The target is a UPF0033 domain-containing protein from an unclassified Nitrospirota bacterium: MRLDVKPDATVDTRGTYCPMPIVLAKQAIEKLAEGSVLQVFSDDDGVLKDFPDWCARTGHEYLGTVEEDGEYRSLIRRR

The starting antibody Fv, numbered sequentially along each chain, is: VH: EVQLVESGGVLVKPGGSLKLSCAASGFTFSSSKMSWVRQTPEKRLEWVATILASGRTAYYTDDVKGRFTVSRDNARNNLFLQMSHLRSEDTGIYYCSRDDKKLAPTFWGRGTTLTVSS VL: DIQMTQSPTSLSVSVGETVTITCRISENIYNNLAWYQQKEGKSPQLLVYAASNLEDGVPSRFSGSGSGTQYSLKINSLQSEDFGNYYCQHNVLAPYTFGGGTKVEIK

Folding the sequences together gives this model.
């Protein structure tokens, strides 16, 4: 499962709303080397659309999101 | 109709402990992010704590970390604030609030008054 | 922490006047700014969320504006029921701080 990939960095965006999960994820992933995996925690269900869309626009690889009780854990690989 | 009713505020001496409660009705409590906000005697508003819907994740303002614990009972629609090592600067009206997806608390309870004094 | 500076601290105005309250923030909050009204003896009530969206039931004489690090609440043609305290709050990241408040009172 692609979501069992070990992250190289984590950013916690819980307690924020649009556009903050993207803003914070972008800031964090720009500090990583190509091929590195960023884990993003969030509680805004908009990330289910916004992260895939953002990855499609930027070329980063969206590995997926696990949802549990209104909290989300997403993995994104820098490309 | 959304209702939030806080209770448990009393006079407590410095160093004391107290648990506040908030009874919720009129919405799906278990799906909502909940907060405690206090109002000082000078009328300043101070965010105290927020707890996410599951109850597993909570955030606190710095000056209450280690002294206050927010918790929730989703089966009984109750929000709690356990407070210890109370100080005079903790004096105020404590409100519980329901946050919604509009990025702000949309409903505030009526408040419960805590006084910390010798 | 994100610093919030709300001004003015108080206003003395007459019914029918237009009021503007300003909130300055120490860094970009991406429109994550709310305005609250608190009438004497009552709990705060939401007026505006996400900088410019009026909460359901709030009269259209209220409006929010701004972006980045500066936001304003405007009350056009102030009514007698509008006297009270007004607060801004950001919810970008914890701690979710409030402005210091603005007391709007009758002249």
């Amino acid at each position: 499962m692609r979501l069992d990939v070990k992250p190289d960095a984590t950013v916690d965006t819980r307690g924020t709303y649009c556009p903050m999960p993207i803003v914070l994820a972008k800031q964090a992933i720009e500090k990583l080397a190509e091929g590195s995996v960023l884990q993003v925690f969030s509680d805004d269900d908009g990330v289910l659309k916004d992260f895939p869309d953002w990855c499609a626009r930027t070329g980063h690889e969206y590995l997926g999101t696990v949802e549990e009780d209104g909290e989300y854990r997403s993995l994104i690989r820098r490309r | 109709e959304v209702q939030l009713v806080e209770s448990g505020g009393v006079l407590v001496k410095p160093g004391g402990s107290l648990k506040l409660s908030c009874a919720a009705s009129g919405f799906t409590f278990s799906s909502s992010k909940m907060s405690w906000v206090r109002q000082t005697p000078e009328k300043r508003l101070e965010w105290v704590a927020t707890i996410l819907a599951s109850g597993r994740t909570a955030y606190y303002t710095d000056d209450v970390k280690g002294r206050f614990t927010v918790s929730r009972d989703n089966a009984r629609n109750n929000l709690f604030l356990q407070m210890s090592h109370l100080r005079s600067e903790d004096t105020g009206i404590y409100y519980c609030s329901r946050d919604d997806k509009k990025l702000a608390p949309t409903f505030w309870g009526r408040g419960t008054t805590l006084t910390v004094s010798s | 922490d994100i610093q919030m500076t709300q001004s003015p601290t108080s206003l003395s105005v007459s019914v029918g006047e237009t009021v503007t309250i300003t909130c300055r923030i120490s860094e970009n909050i991406y429109n994550n700014l709310a305005w609250y009204q608190q009438k004497e003896g009552k709990s705060p009530q939401l007026l505006v969320y996400a900088a410019s969206n009026l909460e359901d039931g709030v009269p259209s004489r209220f409006s929010g504006s701004g972006s980045g690090t500066q936001y304003s609440l405007k009350i056009n043609s102030l009514q007698s029921e509008d006297f009270g305290n007004y607060y801004c709050q950001h919810n970008v990241l914890a701690p979710y701080t409030f402005g210091g408040g603005t007391k709007v009172e009758i002249k």

All structures and binding outcomes here are computed predictions, and none comes from an experiment.

What does light Y30S/N32D do to the starting design? Predicted affinity decreases sharply. Light Tyr30 originally rests against target Pro19, Met20 and Val23, while light Asn32 grazes target residues 17 to 20. The candidate cannot be placed reliably, so lost packing and the added charge are only possible explanations. The start remains the working design.

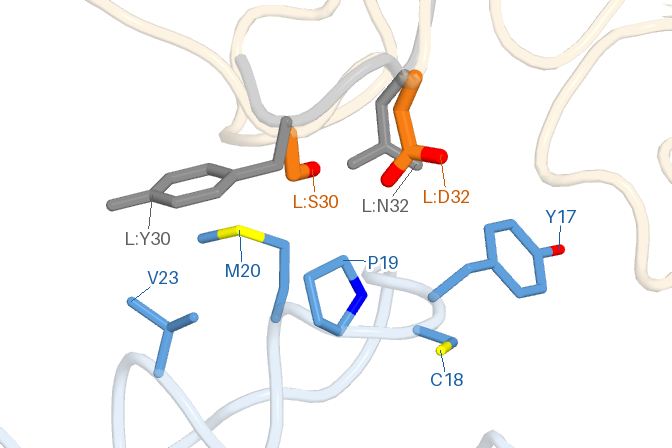
Light Y30S/N32D is overlaid on the earlier pose near target Tyr17, Cys18, Pro19, Met20 and Val23, with old side chains gray, new ones orange and target residues blue. Only one of the repeated predictions is pictured each time, with dashes for its possible hydrogen bonds; the discussion ignores those that don't recur across predictions.

How does light Y30H fare? It scores below the working design. Histidine keeps the contact with target Met20 but loses Pro19 and Val23, suggesting that a smaller, more polar ring covers this hydrophobic patch less well.

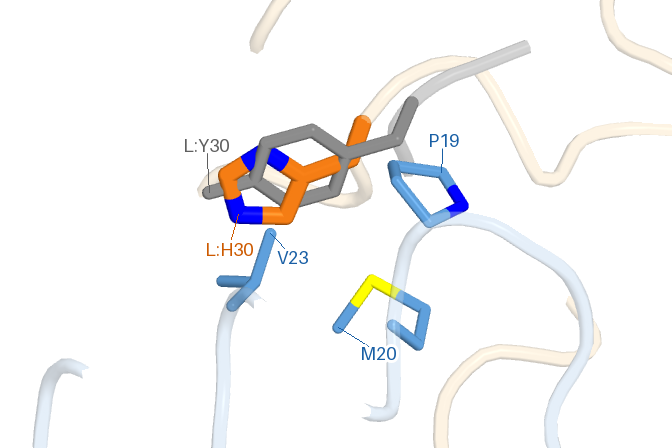
Light Y30H is shown with target Pro19, Met20 and Val23.

What follows from light E55A? Predicted affinity is essentially unchanged, and the substitution is not kept. Neither side chain has a consistent contact with the target, which probably explains why removing the charge matters little.

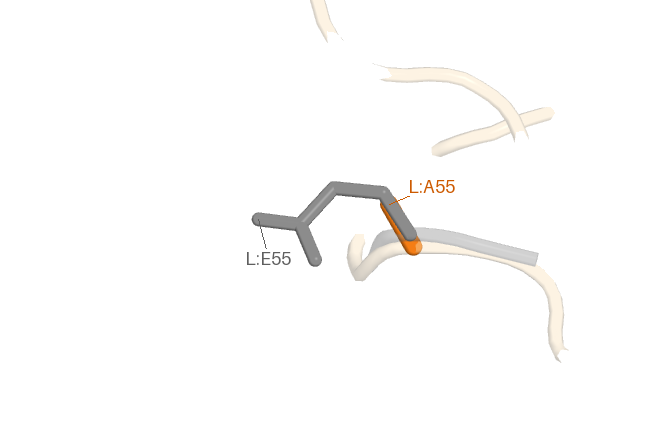
Light E55A is shown with no target residue near enough to draw.

How does heavy A53L/D100V compare? It scores about level with the working design and is set aside. Heavy Leu53 only brushes target Asp69 and Gly70, and heavy position 100 loses its backbone hydrogen bond to target Tyr17. Either both effects are minor or they cancel.

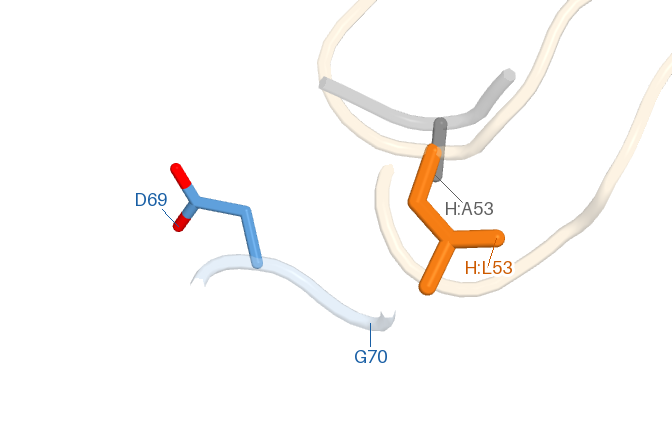
Heavy A53L is shown with target Asp69 and Gly70.

What happens with heavy L52N/S54H? The candidate underperforms in silico. Heavy Leu52 lies against target Arg14, Asp43 and Glu71, whereas asparagine offers just a hydrogen bond to Glu71. Heavy His54 bonds to the target's Asp69 backbone in place of serine's bond to Glu71, and heavy Thr57 stops packing against target Arg14. The new polar contacts apparently do not repay the lost packing.

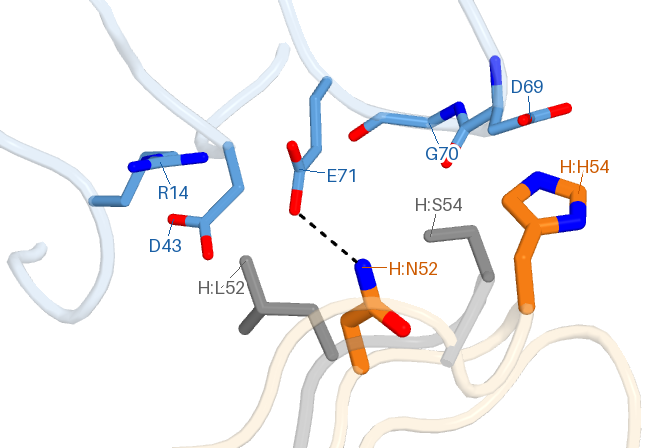
Heavy L52N/S54H is shown with target Arg14, Asp43, Asp69, Gly70 and Glu71.

What is the effect of heavy Y59R? Predicted affinity holds about steady, and tyrosine stays. Arginine trades the ring's packing against target Arg14 for a salt bridge to target Asp12. It also brings a positive charge close to Arg14, so repulsion may offset the gain.

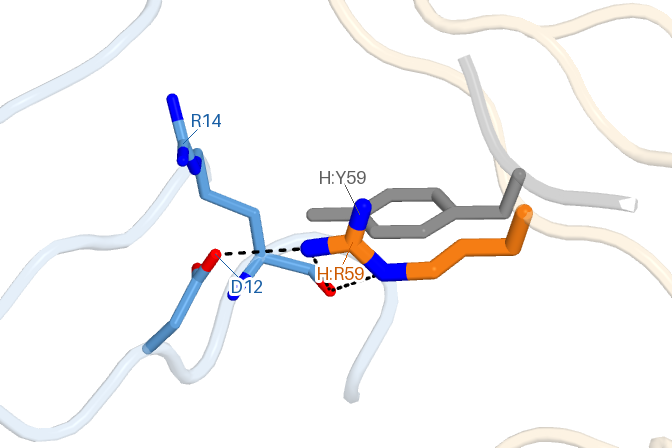
Heavy Y59R is shown with target Asp12 and Arg14.

Where does heavy Y59Q with light V92Y land? It scores far below the working design. Heavy Tyr59 and light Val92 originally sit against target Arg14 and Met20, respectively. With no dependable pose for the candidate, the contacts cannot show which substitution is responsible.

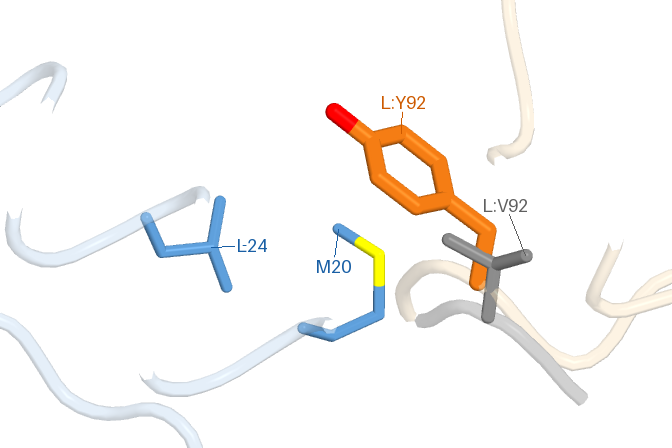
Light V92Y is shown with target Met20 and Leu24.

What does light Y30L give? It gives a poorer predicted binder. Leucine reaches target Met20 and Val23 but misses Pro19, and heavy Thr57 loses its packing against target Arg14. Together with the histidine result, this suggests that the patch needs tyrosine's size and shape, beyond simply a ring or a hydrophobic group.

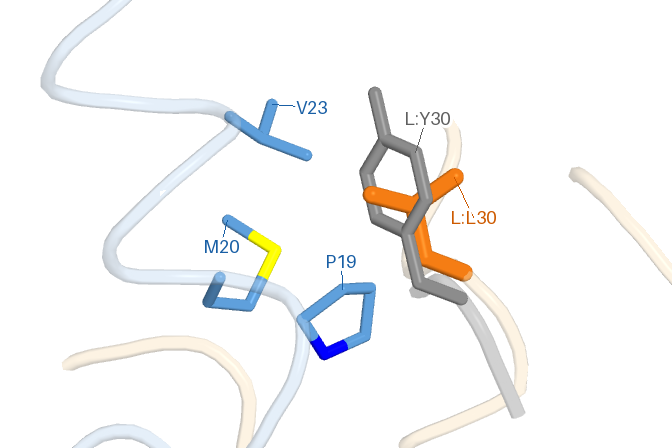
Light Y30L is shown with target Pro19, Met20 and Val23.

How does light N91Y/A94Y fare? It outperforms the start in silico and becomes the working design. Light Asn91 only skims the target and light Ala94 has no lasting contact, whereas the new tyrosines settle against target Tyr17 and Gly15, respectively. Rings plausibly suit both an aromatic neighbor and the exposed backbone of a glycine, though their contributions are not separated. Target Arg14 also gains a hydrogen bond from heavy Tyr59 while losing packing from heavy Thr57.

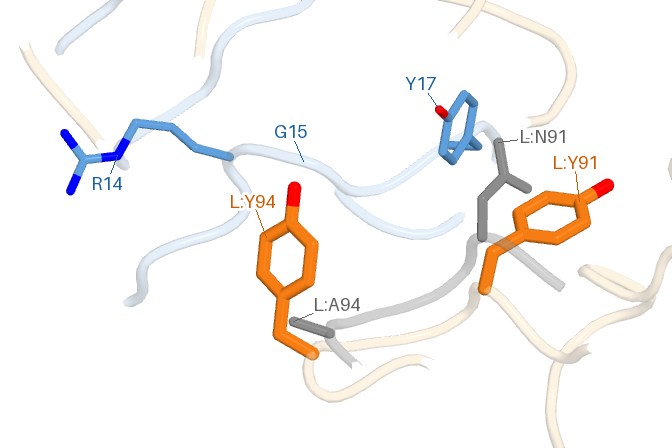
Light N91Y/A94Y is shown with target Arg14, Gly15 and Tyr17.

What happens with heavy K101M/P105R? Predicted affinity increases, and both substitutions join the working design. The original residues only graze target Tyr17. Heavy Met101 now packs against it and adds a backbone hydrogen bond, and heavy Lys102 also meets it, although light Leu93 leaves target Leu24. Closer enclosure of Tyr17 may explain the gain, but heavy Arg105, despite lacking a stable contact, could help by reshaping the loop.

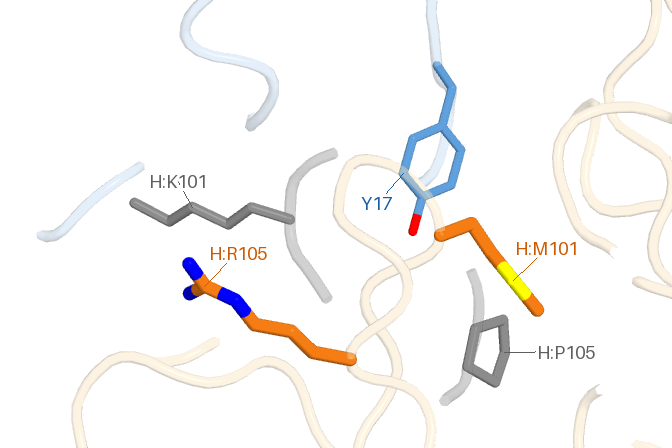
Heavy K101M/P105R is shown with target Tyr17, the old binder overlaid on the new pose.

How does heavy Y59N with light Y91F compare? It scores below the working design. Heavy Tyr59 both hydrogen-bonds to and packs against target Asp12 and Arg14, and the shorter asparagine loses all of this. Light Phe91 still meets target Tyr17, though heavy Met101 loses its backbone bond there. The heavy substitution is the likelier cause, but is not tested alone.

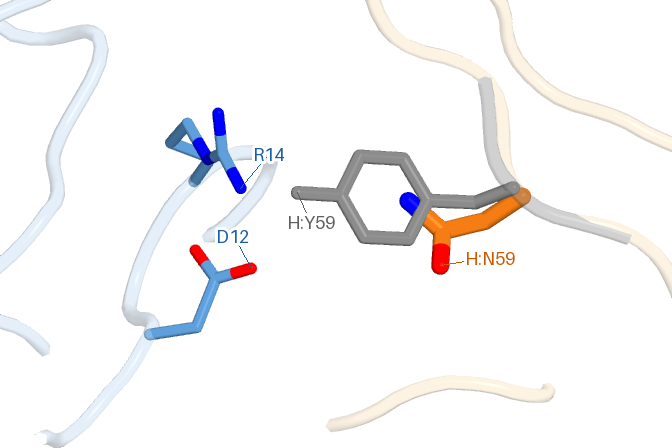
Heavy Y59N is shown with target Asp12 and Arg14.

What follows from heavy K33L/D100F? The candidate is a much poorer predicted binder. Leucine cannot reproduce heavy Lys33's salt bridge to target Asp43 or its hydrogen bond to target Tyr17. Heavy Phe100 gains packing and a backbone bond at Tyr17, but heavy Lys102 and Tyr59 lose packing against target Tyr17 and Arg14, respectively. The broken charge pair is a plausible main cost.

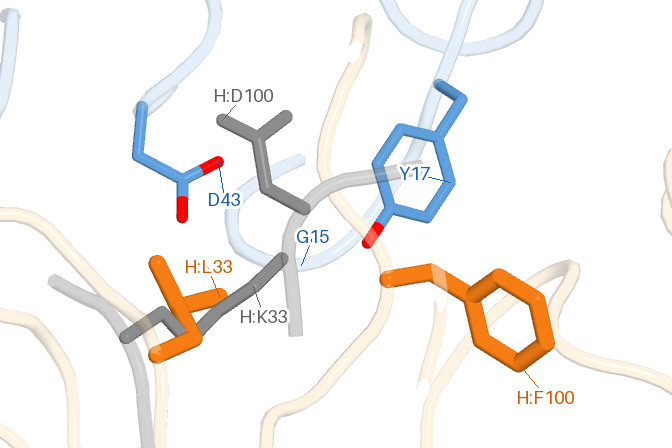
Heavy K33L/D100F is shown with target Gly15, Tyr17 and Asp43.

What does heavy M101K with light Y94L do? It performs about equally in silico and is not adopted. The restored heavy Lys101 leaves target Tyr17 for the backbone of target Asp43, while light Leu94 still covers target Gly15. New contacts, including heavy Ala104 with target Tyr17 and light Asn32 with the backbone of target Cys18, may compensate. Methionine therefore seems dispensable in this setting.

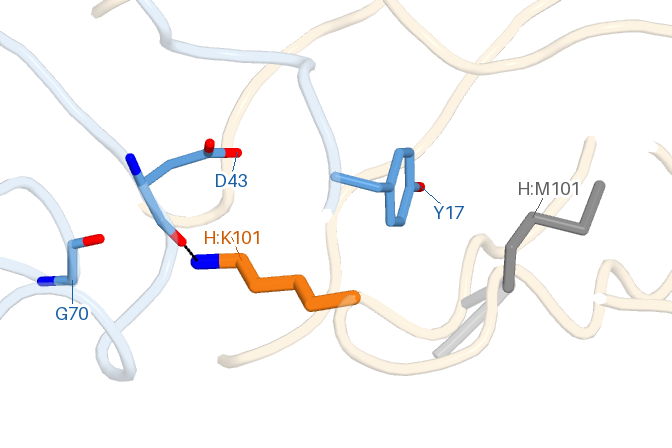
Heavy M101K is shown with target Tyr17, Asp43 and Gly70, the old binder overlaid on the new pose.

Where does heavy R56L with light Y30P land? It underperforms in silico by a wide margin. Leucine removes heavy Arg56's salt bridge to target Asp69, and light Pro30 touches target Pro19 and Met20 without reaching Val23. Either loss could contribute, and contacts gained elsewhere evidently fall short.

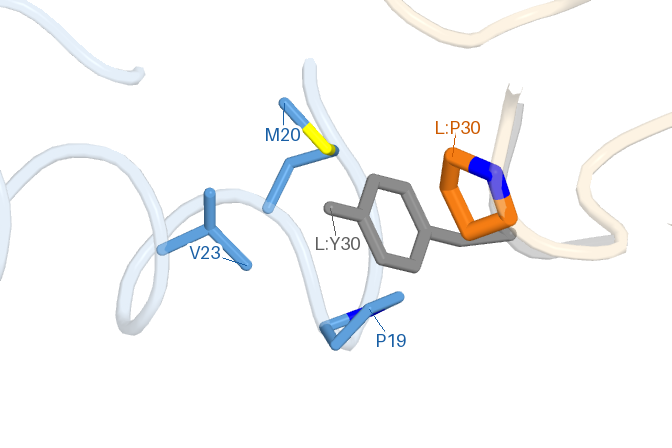
Light Y30P is shown with target Pro19, Met20 and Val23.

What is the effect of heavy S54G? The candidate is a better predicted binder and becomes the working design. Serine packs against target Asp69 and hydrogen-bonds to target Glu71, while glycine hardly reaches Asp69. However, heavy Arg56 now forms a salt bridge with Glu71. Removing the side chain probably gives arginine the room or backbone freedom to replace a neutral bond with a charge pair.

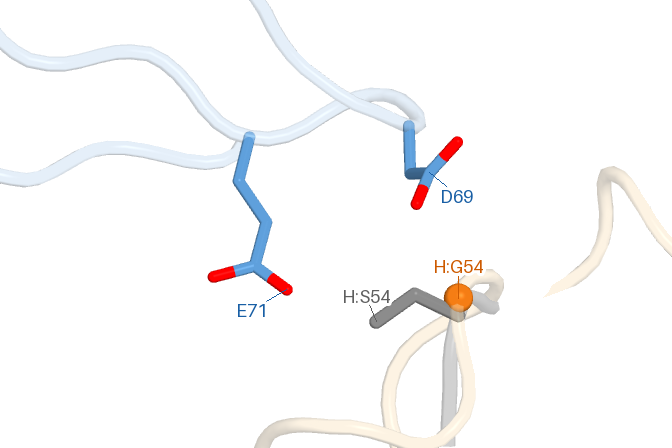
Heavy S54G is shown with target Asp69 and Glu71.

How does heavy R56N with light V92L fare? Predicted affinity decreases steeply. Heavy Arg56 pairs with target Asp69 and Glu71, lies along target Glu68 and bonds to its backbone, whereas the short, neutral asparagine merely brushes Asp69. Light Leu92 maintains the contact with target Met20, so losing arginine is the more likely cause.

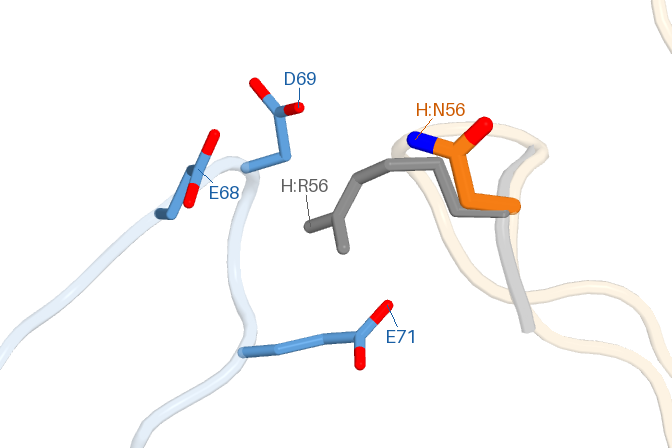
Heavy R56N is shown with target Glu68, Asp69 and Glu71.

What happens with heavy K33P and light Y94L? The pair scores far below the working design. Proline abolishes the salt bridge to target Asp43, light Leu94 keeps target Gly15 but loses Arg14, and heavy Met101 loses its backbone bond to target Tyr17. Since light Y94L is tolerated in an earlier pairing, suspicion falls mainly on the removal of heavy Lys33.

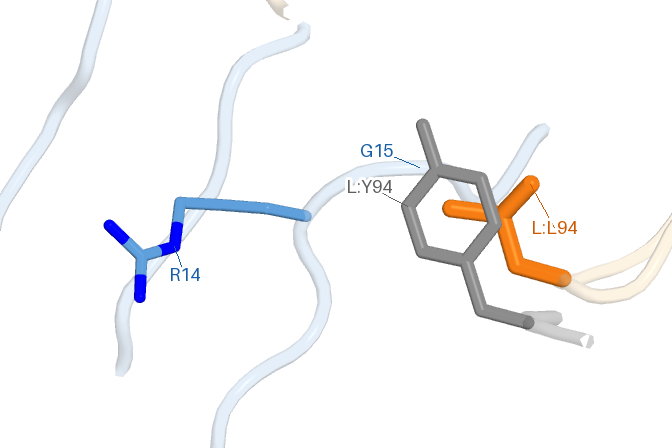
Light Y94L is shown with target Arg14 and Gly15.

What does light Y91L/L93S give? It gives a far poorer predicted binder. Light Leu91 still meets target Tyr17, and light Ser93 gives up only faint contacts with target Gly15 and Thr16. These local changes explain little. The cost may be indirect, since heavy Met101 loses its hold on target Tyr17 and heavy Arg56 its packing against target Glu68.

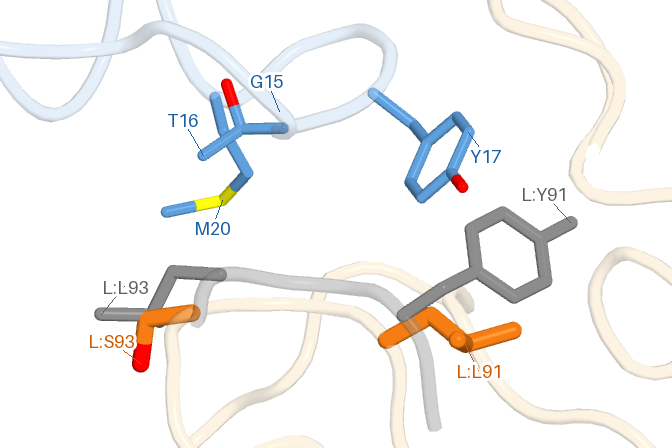
Light Y91L/L93S is shown with target Gly15, Thr16, Tyr17 and Met20.

The best design overall carries heavy S54G/K101M/P105R and light N91Y/A94Y. It far outperforms the start in silico, and its interface is predicted with confidence.

Its sequence is: VH: EVQLVESGGVLVKPGGSLKLSCAASGFTFSSSKMSWVRQTPEKRLEWVATILAGGRTAYYTDDVKGRFTVSRDNARNNLFLQMSHLRSEDTGIYYCSRDDMKLARTFWGRGTTLTVSS VL: DIQMTQSPTSLSVSVGETVTITCRISENIYNNLAWYQQKEGKSPQLLVYAASNLEDGVPSRFSGSGSGTQYSLKINSLQSEDFGNYYCQHYVLYPYTFGGGTKVEIK

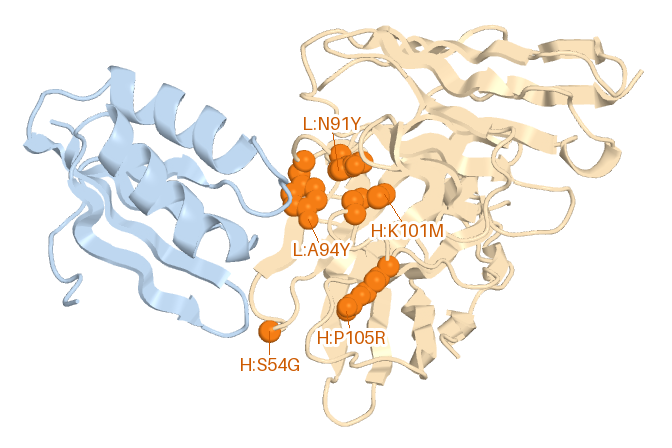
The final complex is shown with the target pale blue, the binder pale orange and side chains that differ from the start as orange spheres.

Against this target, the predictions favor long, positive side chains facing the acidic residues: heavy Lys33 at target Asp43, and heavy Arg56 at target Asp69 and Glu71, with glycine nearby at heavy position 54. Heavy Lys102 also pairs with target Asp44 and Asp45, though no substitution tests it.

Elsewhere they favor broad aromatic contact: light Tyr30 across target Pro19, Met20 and Val23, heavy Tyr59 at target Asp12 and Arg14, and light Tyr91 joining heavy Met101 and Lys102 around target Tyr17. Target Gly15 takes a bulky side chain at light position 94 and a hydrogen bond to its backbone from light Tyr96, while light Val92 rests against target Met20.

The predictions argue against neutralizing heavy Lys33 or Arg56, shrinking light Tyr30, light Tyr91 or heavy Tyr59, and exchanging heavy Leu52's packing for a small polar group. Of these cautions, only the one for light Tyr30 rests on single substitutions, and the rest are inferred from pairs.